Engineer: The target is a Phyllobacterium protein containing a resolvase/invertase-type recombinase catalytic domain, and our sequence may be just one domain of it.

Target: MESILLMIAIDFHEQARREVERLATARTKLKAAGVECRLIDRRLTTAREIEWRLREELLRCPVRTTQDAATKAVHLRQALKHDETTSEASERSL

Starting nanobody: QVQLVESGGGLVQAGGSLRLSCAASGLTIYIIAMAWFRRAPGKEREFVAAIYTRRGVTYYADSVKGRFTISRDHAKNTVSLQMNSLRPEDTAVYYCAAEFLFAGRGIRDEGAYKYWGQGTRVTVSA

Here is the predicted structure of the unmutated complex.
Amino acid sequence: MESILLMIAIDFHEQARREVERLATARTKLKAAGVECRLIDRRLTTAREIEWRLREELLRCPVRTTQDAATKAVHLRQALKHDETTSEASERSL
Amino acid sequence: QVQLVESGGGLVQAGGSLRLSCAASGLTIYIIAMAWFRRAPGKEREFVAAIYTRRGVTYYADSVKGRFTISRDHAKNTVSLQMNSLRPEDTAVYYCAAEFLFAGRGIRDEGAYKYWGQGTRVTVSA
């Protein structure tokens, strides 16, 4: 039961991370084409806030087993690695 | 960012059945769970049923277990409540609710739900 809630939290965080990636890629294409980015910038800001909130919830999610702890850690490590290559630092939005 | 619209309420005789629907729109990909609550005349709003939108885990109030079924249509972002063997005490306004971005409360707690529909009235006559 608690393992399924952890998996749900991971699923939603991964979805949020993918959405940030999708919007960031689309924004790069629009910027390179000289197209106005105001709408996609707004969506990207929202997507980044959501990813941050879901990351915080996942970090706080308790785990009971070594397997669940490892699953959680692998997911977070992968998410942080991806952030290093694509992210505007969220510190700017203080 | 999320709007919920209930439908399917009405008048039905005891022992009958009714199916409520709740359509979600807006930023629906981050709806963690959807639930039905109800408010009978003169009473506080109470939990009826809930479903996590991923993995389909369901929960029911004891008073409706075995009679009501919550289900989700993934393609339409629609949650339904099939209500069978209806009783006069099921008479209430039924509300659809959505938990957005893990609220840190239990799925049966109305405080877990950020977005609410307008309600649909169900009347069960004797």

Where does the nanobody sit?

Analyst: On a mostly helical site, where the target's hydrophobic Ile8, Phe12, Ile50 and Leu54 lie alongside its polar Asp11, Gln15 and Glu57. All structures and binding outcomes here are computed predictions, not laboratory measurements. Numbering is sequential along each chain, with no antibody scheme.

Engineer: In the binder's CDR1, Ile32 rests against target Phe12. What does Ile32Met do?

Analyst: It is predicted to diminish binding sharply, so the starting design remains the incumbent, our best so far. No reliable pose emerges. Flexible methionine may support Phe12 less well than a compact, branched side chain.

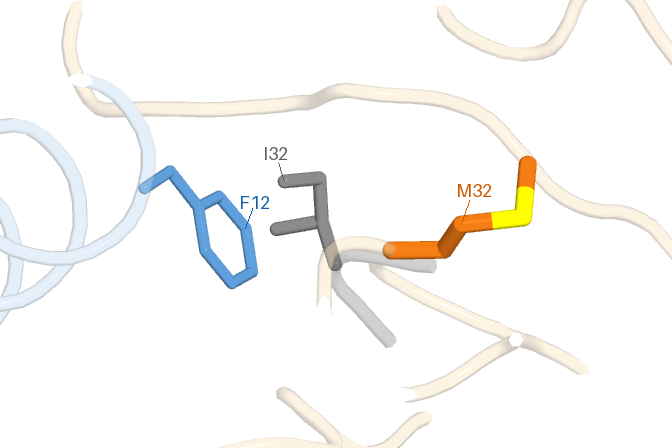
Ile32Met beside target Phe12, with the old side chain gray, the new one orange and the target's residues blue. Only one of the repeated predictions is pictured each time, with dashes for its possible hydrogen bonds; a bond that most other predictions lack is treated as absent in the text.

Engineer: And Ala103Pro, in CDR3? The alanine has no steady target contact.

Analyst: Predicted affinity is higher, making this the incumbent. Proline has no steady contact either, but may stiffen the loop favorably. Elsewhere, binder Tyr30 trades target Ala16 for Glu19 and Ala47, and target Leu54 meets binder Ile32 instead of Leu101.

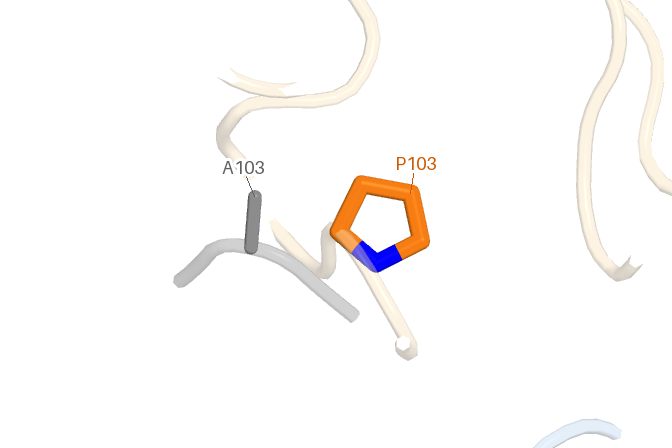
Ala103Pro, with no target residue near enough to draw.

Engineer: Binder Ile32 now touches target Phe12 and Leu54. How does Ile32Leu fare?

Analyst: This design is expected to be a much weaker binder and is dropped. Leucine keeps Phe12 but loses Leu54, and binder Phe102 leaves target Ile8. The different branching seems to fit this pose poorly.

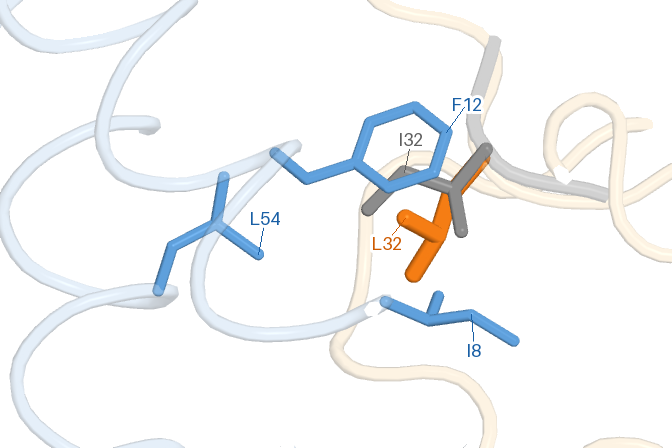
Ile32Leu with target Ile8, Phe12 and Leu54.

Engineer: What about Arg105Glu, reversing a CDR3 charge that has no lasting target contact?

Analyst: Predicted affinity is about the same, so the incumbent stays. Glutamate only grazes target Leu5, suggesting that the position is too peripheral here for charge to matter.

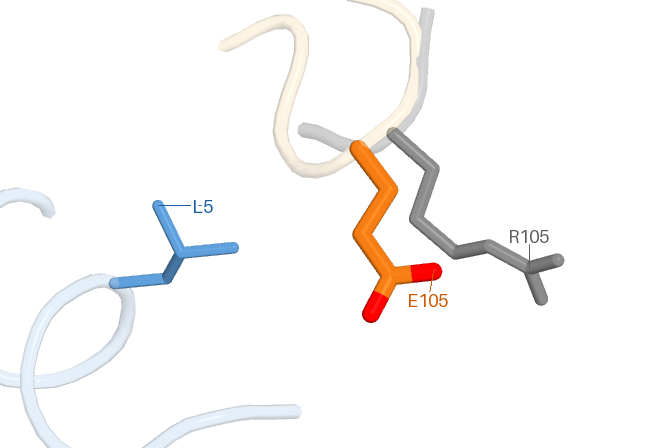
Arg105Glu with target Leu5.

Engineer: In CDR1, Ile29 touches target Glu19, and its backbone hydrogen-bonds to target Gln15. What comes of Ile29Phe?

Analyst: Modelled binding is essentially unchanged, and isoleucine stays. Phenylalanine keeps both interactions and also lies against Gln15. Extra ring surface probably earns little beside these polar residues.

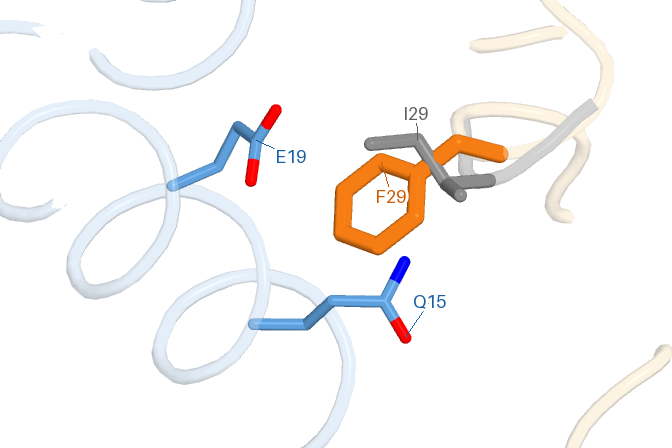
Ile29Phe with target Gln15 and Glu19.

Engineer: And Ile29Asn, beside those same residues?

Analyst: That design is less likely to bind, by the model, and is set aside. The backbone bond survives, but the Glu19 contact goes, as does some packing elsewhere, including binder Ile32 against target Leu54. A larger nonpolar side chain may help seat CDR1.

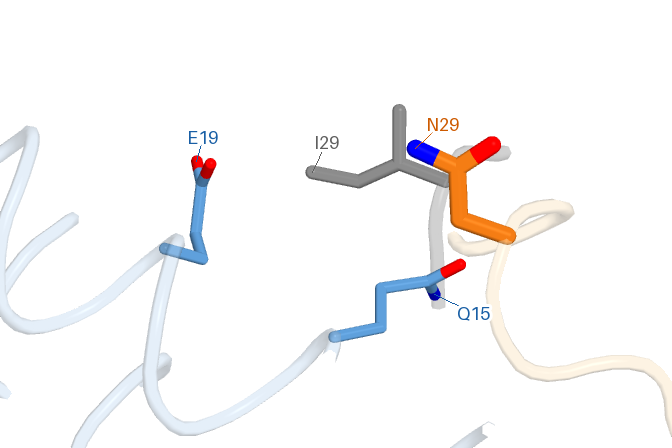
Ile29Asn with target Gln15 and Glu19.

Engineer: What about Glu99Leu + Gly104Phe + Arg105Glu? None of the old CDR3 residues contacts the target consistently.

Analyst: Together they are predicted to boost binding, and all enter the incumbent. The pose shifts. Phe104 meets target Ala9, Phe12 and Glu57, Glu105 lies against target Met1 and Leu5, and Leu99 has no steady contact. Target Leu54 passes from binder Ile32 back to Leu101. Burying a ring where there was no side chain plausibly helps, but the credit cannot be divided among the edits.

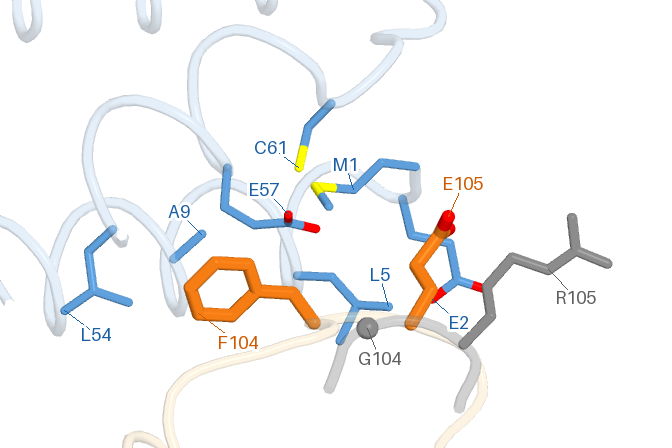
Gly104Phe + Arg105Glu with target residues including Met1, Leu5, Ala9 and Glu57.

Engineer: In this incumbent, binder Ile32 touches only target Phe12. What does Ile32Leu do here?

Analyst: Now it is expected to give a stronger binder, which becomes the incumbent. Leucine keeps Phe12, while binder Phe104 leaves that residue and gains target Met1, Leu54 and Leu58. Leucine may let the ring settle better, a benefit unavailable with Gly104. An edit's value can reverse when its neighbors change.

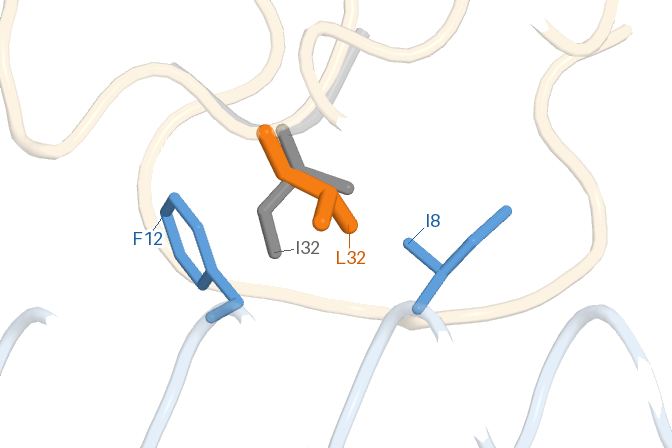
Ile32Leu with target Ile8 and Phe12.

Engineer: Consider Ile29Tyr + Phe104Leu + Glu105Arg. On the target, Ile29 touches Gln15 and Glu19; Phe104 touches Met1, Ala9, Leu54, Glu57, Leu58 and Cys61; and Glu105 touches Met1 and Leu5.

Analyst: Predicted affinity is far lower, so none is kept. Tyr29 adds a hydrogen bond to the target's Gln15 backbone, but Leu104 reaches only target Leu5 and Ala9, and Arg105 just brushes target Glu2. Lost CDR3 packing is a likely cause, though no edit is isolated.

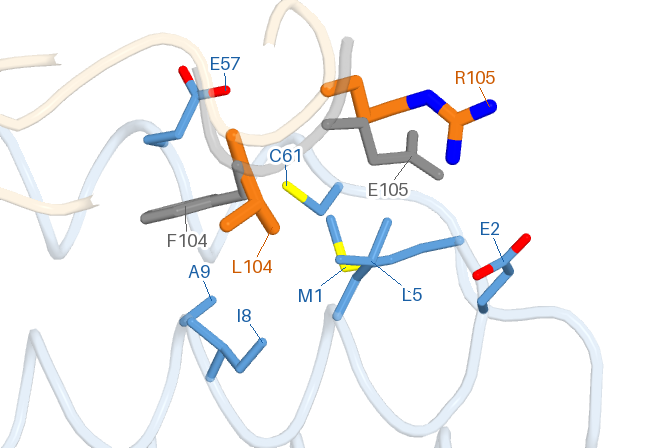
Phe104Leu + Glu105Arg with target residues including Met1, Glu2, Leu5 and Ala9.

Engineer: In CDR2, Arg55 forms a salt bridge with target Asp11 and lies along Met7 and Ile8. What happens with Arg55Gly?

Analyst: The design is much less likely to bind, by the model, and arginine stays. Glycine holds no steady contact, and binder Glu105 loses target Leu5. Arginine probably contributes both its charge and its long nonpolar stem.

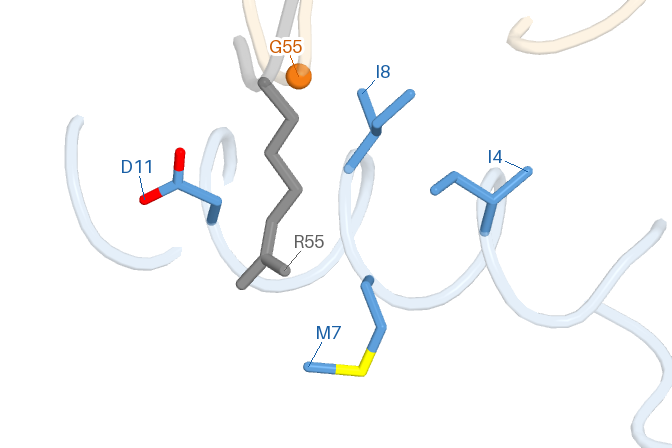
Arg55Gly with target Ile4, Met7, Ile8 and Asp11.

Engineer: And Leu101Asn? That CDR3 leucine sits against target Ile50 and Leu54.

Analyst: A far weaker binder is expected, so the incumbent holds. Asparagine merely skims target Arg53, and binder Phe104 loses target Leu54 and Leu58. A polar amide seems ill suited to this hydrophobic patch and may unsettle the neighboring packing.

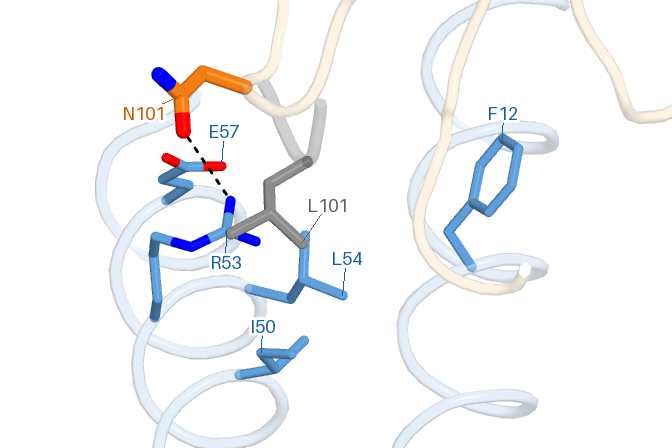
Leu101Asn with target residues including Ile50, Arg53 and Leu54.

Engineer: Arg54 in CDR2 touches target Asp11 and hydrogen-bonds to Gln15. How does Arg54Thr compare?

Analyst: Predicted affinity hardly moves, and the edit is not adopted. Threonine loses the hydrogen bond but touches target Asp11 and Phe12, while binder Ile29 adds packing against Gln15. These gains may offset the loss.

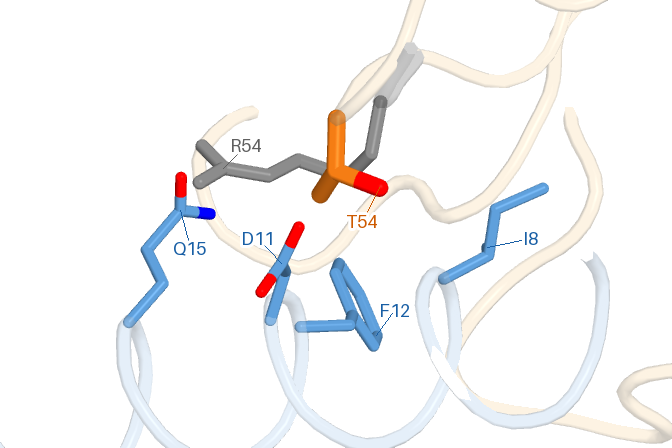
Arg54Thr with target Ile8, Asp11, Phe12 and Gln15.

Engineer: What of Leu32Met, where the binder's leucine meets target Phe12?

Analyst: It is predicted to diminish binding, so leucine remains. Methionine still touches Phe12, and the contacts alone don't explain the drop. Ordering a more flexible side chain may carry a cost.

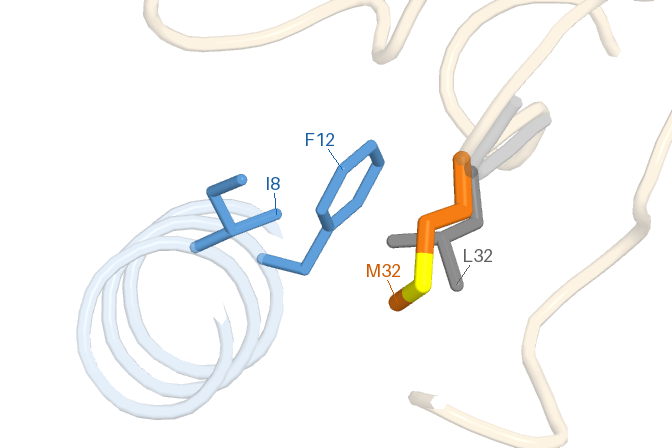
Leu32Met with target Ile8 and Phe12.

Engineer: Take Ile31Trp + Tyr52Arg + Leu101His, spanning all three CDRs. Ile31 grazes target Phe12, Tyr52 covers target Leu5 and Ile8, and Leu101 meets target Ile50 and Leu54.

Analyst: By the model, this design is far less likely to bind, and it is discarded. It cannot be placed with confidence, so its contacts are unknown. More polar groups on hydrophobic patches could be responsible, as could tryptophan's bulk.

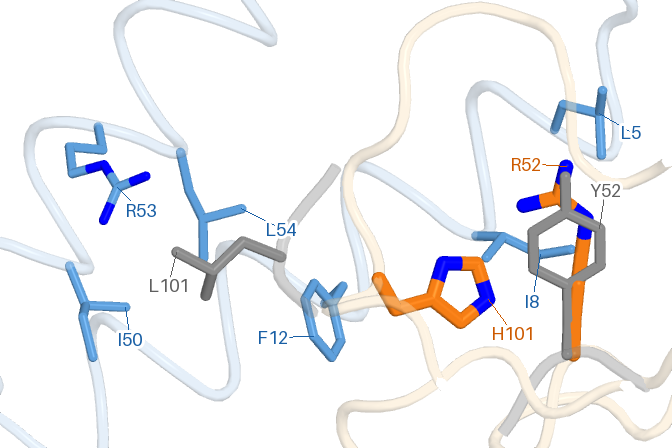
Leu101His + Tyr52Arg laid onto the earlier design's pose, with target residues including Leu5, Ile8, Ile50 and Leu54.

Engineer: And Ile29Phe + Leu32Asn + Phe104Leu? Ile29 meets target Gln15 and Glu19, Leu32 meets target Phe12, and Phe104 spans the patch around target Ala9 and Leu58.

Analyst: Predicted affinity falls steeply, leaving the incumbent in place. Phe29 touches Gln15 and Glu19 without the backbone bond, Asn32 still meets Phe12, and Leu104 retains only Ala9. Both designs with Leu104 lose packing there, which suggests the ring matters, but each carries other edits.

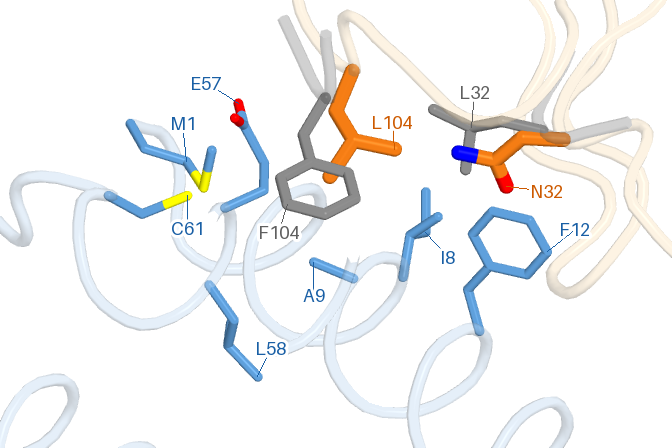
Phe104Leu + Leu32Asn with target residues including Ala9, Phe12, Leu58 and Cys61.

Engineer: What does Glu105Arg do alone? The binder's glutamate lies against target Met1 and Leu5.

Analyst: The result is expected to be a weaker binder, so glutamate stays. Arginine keeps Met1 but loses Leu5. Since the two were interchangeable earlier, the preference probably depends on the remodelled CDR3 and shifted pose.

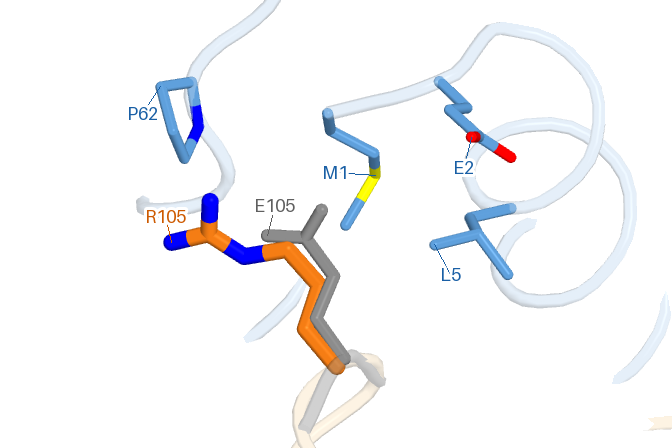
Glu105Arg with target Met1, Glu2, Leu5 and Pro62.

Engineer: How about Arg55Asn, at the binder arginine that pairs with target Asp11 and touches Met7 and Ile8?

Analyst: It is predicted to diminish binding greatly and is not kept. There is no trustworthy pose to inspect. Like glycine, asparagine presumably lacks the reach and charge this spot favors.

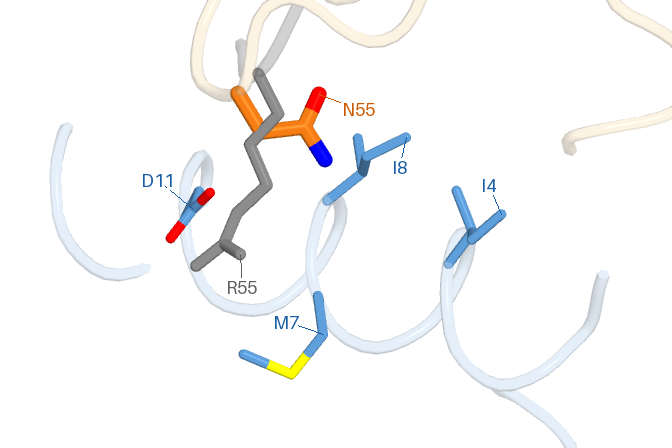
Arg55Asn with target Ile4, Met7, Ile8 and Asp11.

Engineer: Tyr30 in CDR1 leans on target Ile50. What follows from Tyr30Arg?

Analyst: Predicted affinity is much lower, and tyrosine stays. The pose is too uncertain to give contacts, but a charged group may be a poor substitute for a ring against isoleucine.

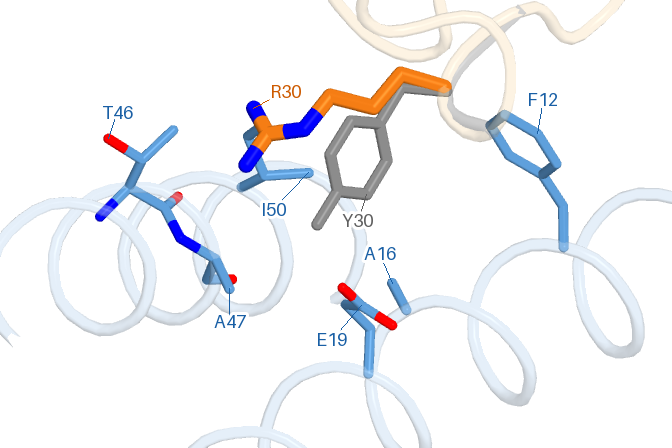
Tyr30Arg laid onto the earlier design's pose, with target residues including Ala16, Glu19, Ala47 and Ile50.

Engineer: Which design is best overall?

Analyst: The one carrying Ile32Leu + Glu99Leu + Ala103Pro + Gly104Phe + Arg105Glu. It is expected to be a far stronger binder than the start, and its interface is confidently modelled.

Final nanobody: QVQLVESGGGLVQAGGSLRLSCAASGLTIYILAMAWFRRAPGKEREFVAAIYTRRGVTYYADSVKGRFTISRDHAKNTVSLQMNSLRPEDTAVYYCAALFLFPFEGIRDEGAYKYWGQGTRVTVSA

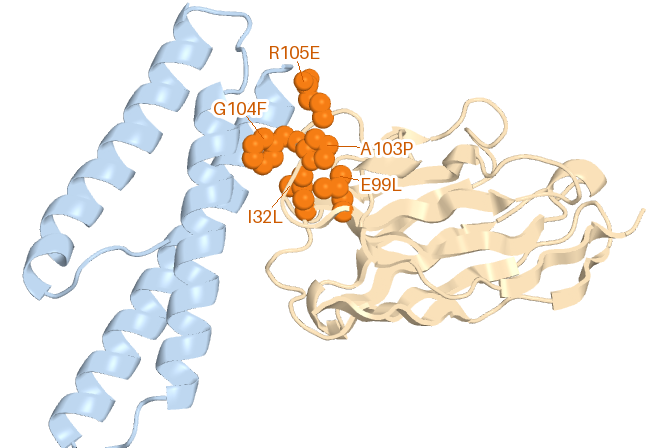
The final complex, with the target pale blue, the binder pale orange and side chains that differ from the start as orange spheres.

Engineer: What does this target want from a binder?

Analyst: The predictions favor broad hydrophobic packing with a salt bridge from binder Arg55 to target Asp11. Single edits support the binder's aromatic Tyr30 against target Ile50, its nonpolar Leu101 against target Ile50 and Leu54, and a branched hydrophobic residue at 32 against target Phe12, with leucine preferred only after CDR3 is remodelled. They also favor binder Pro103 and, in the final pose, Glu105. Binder Phe104 packs widely and Tyr52 covers target Leu5 and Ile8, though the evidence for both rings, as for Leu99, comes from combined edits.

Binder position 29 tolerates phenylalanine, and 54 tolerates threonine. The predictions disfavor short, neutral residues at 55, asparagine at 29 or 101, methionine at 32, and arginine at 30 or, in the final pose, at 105.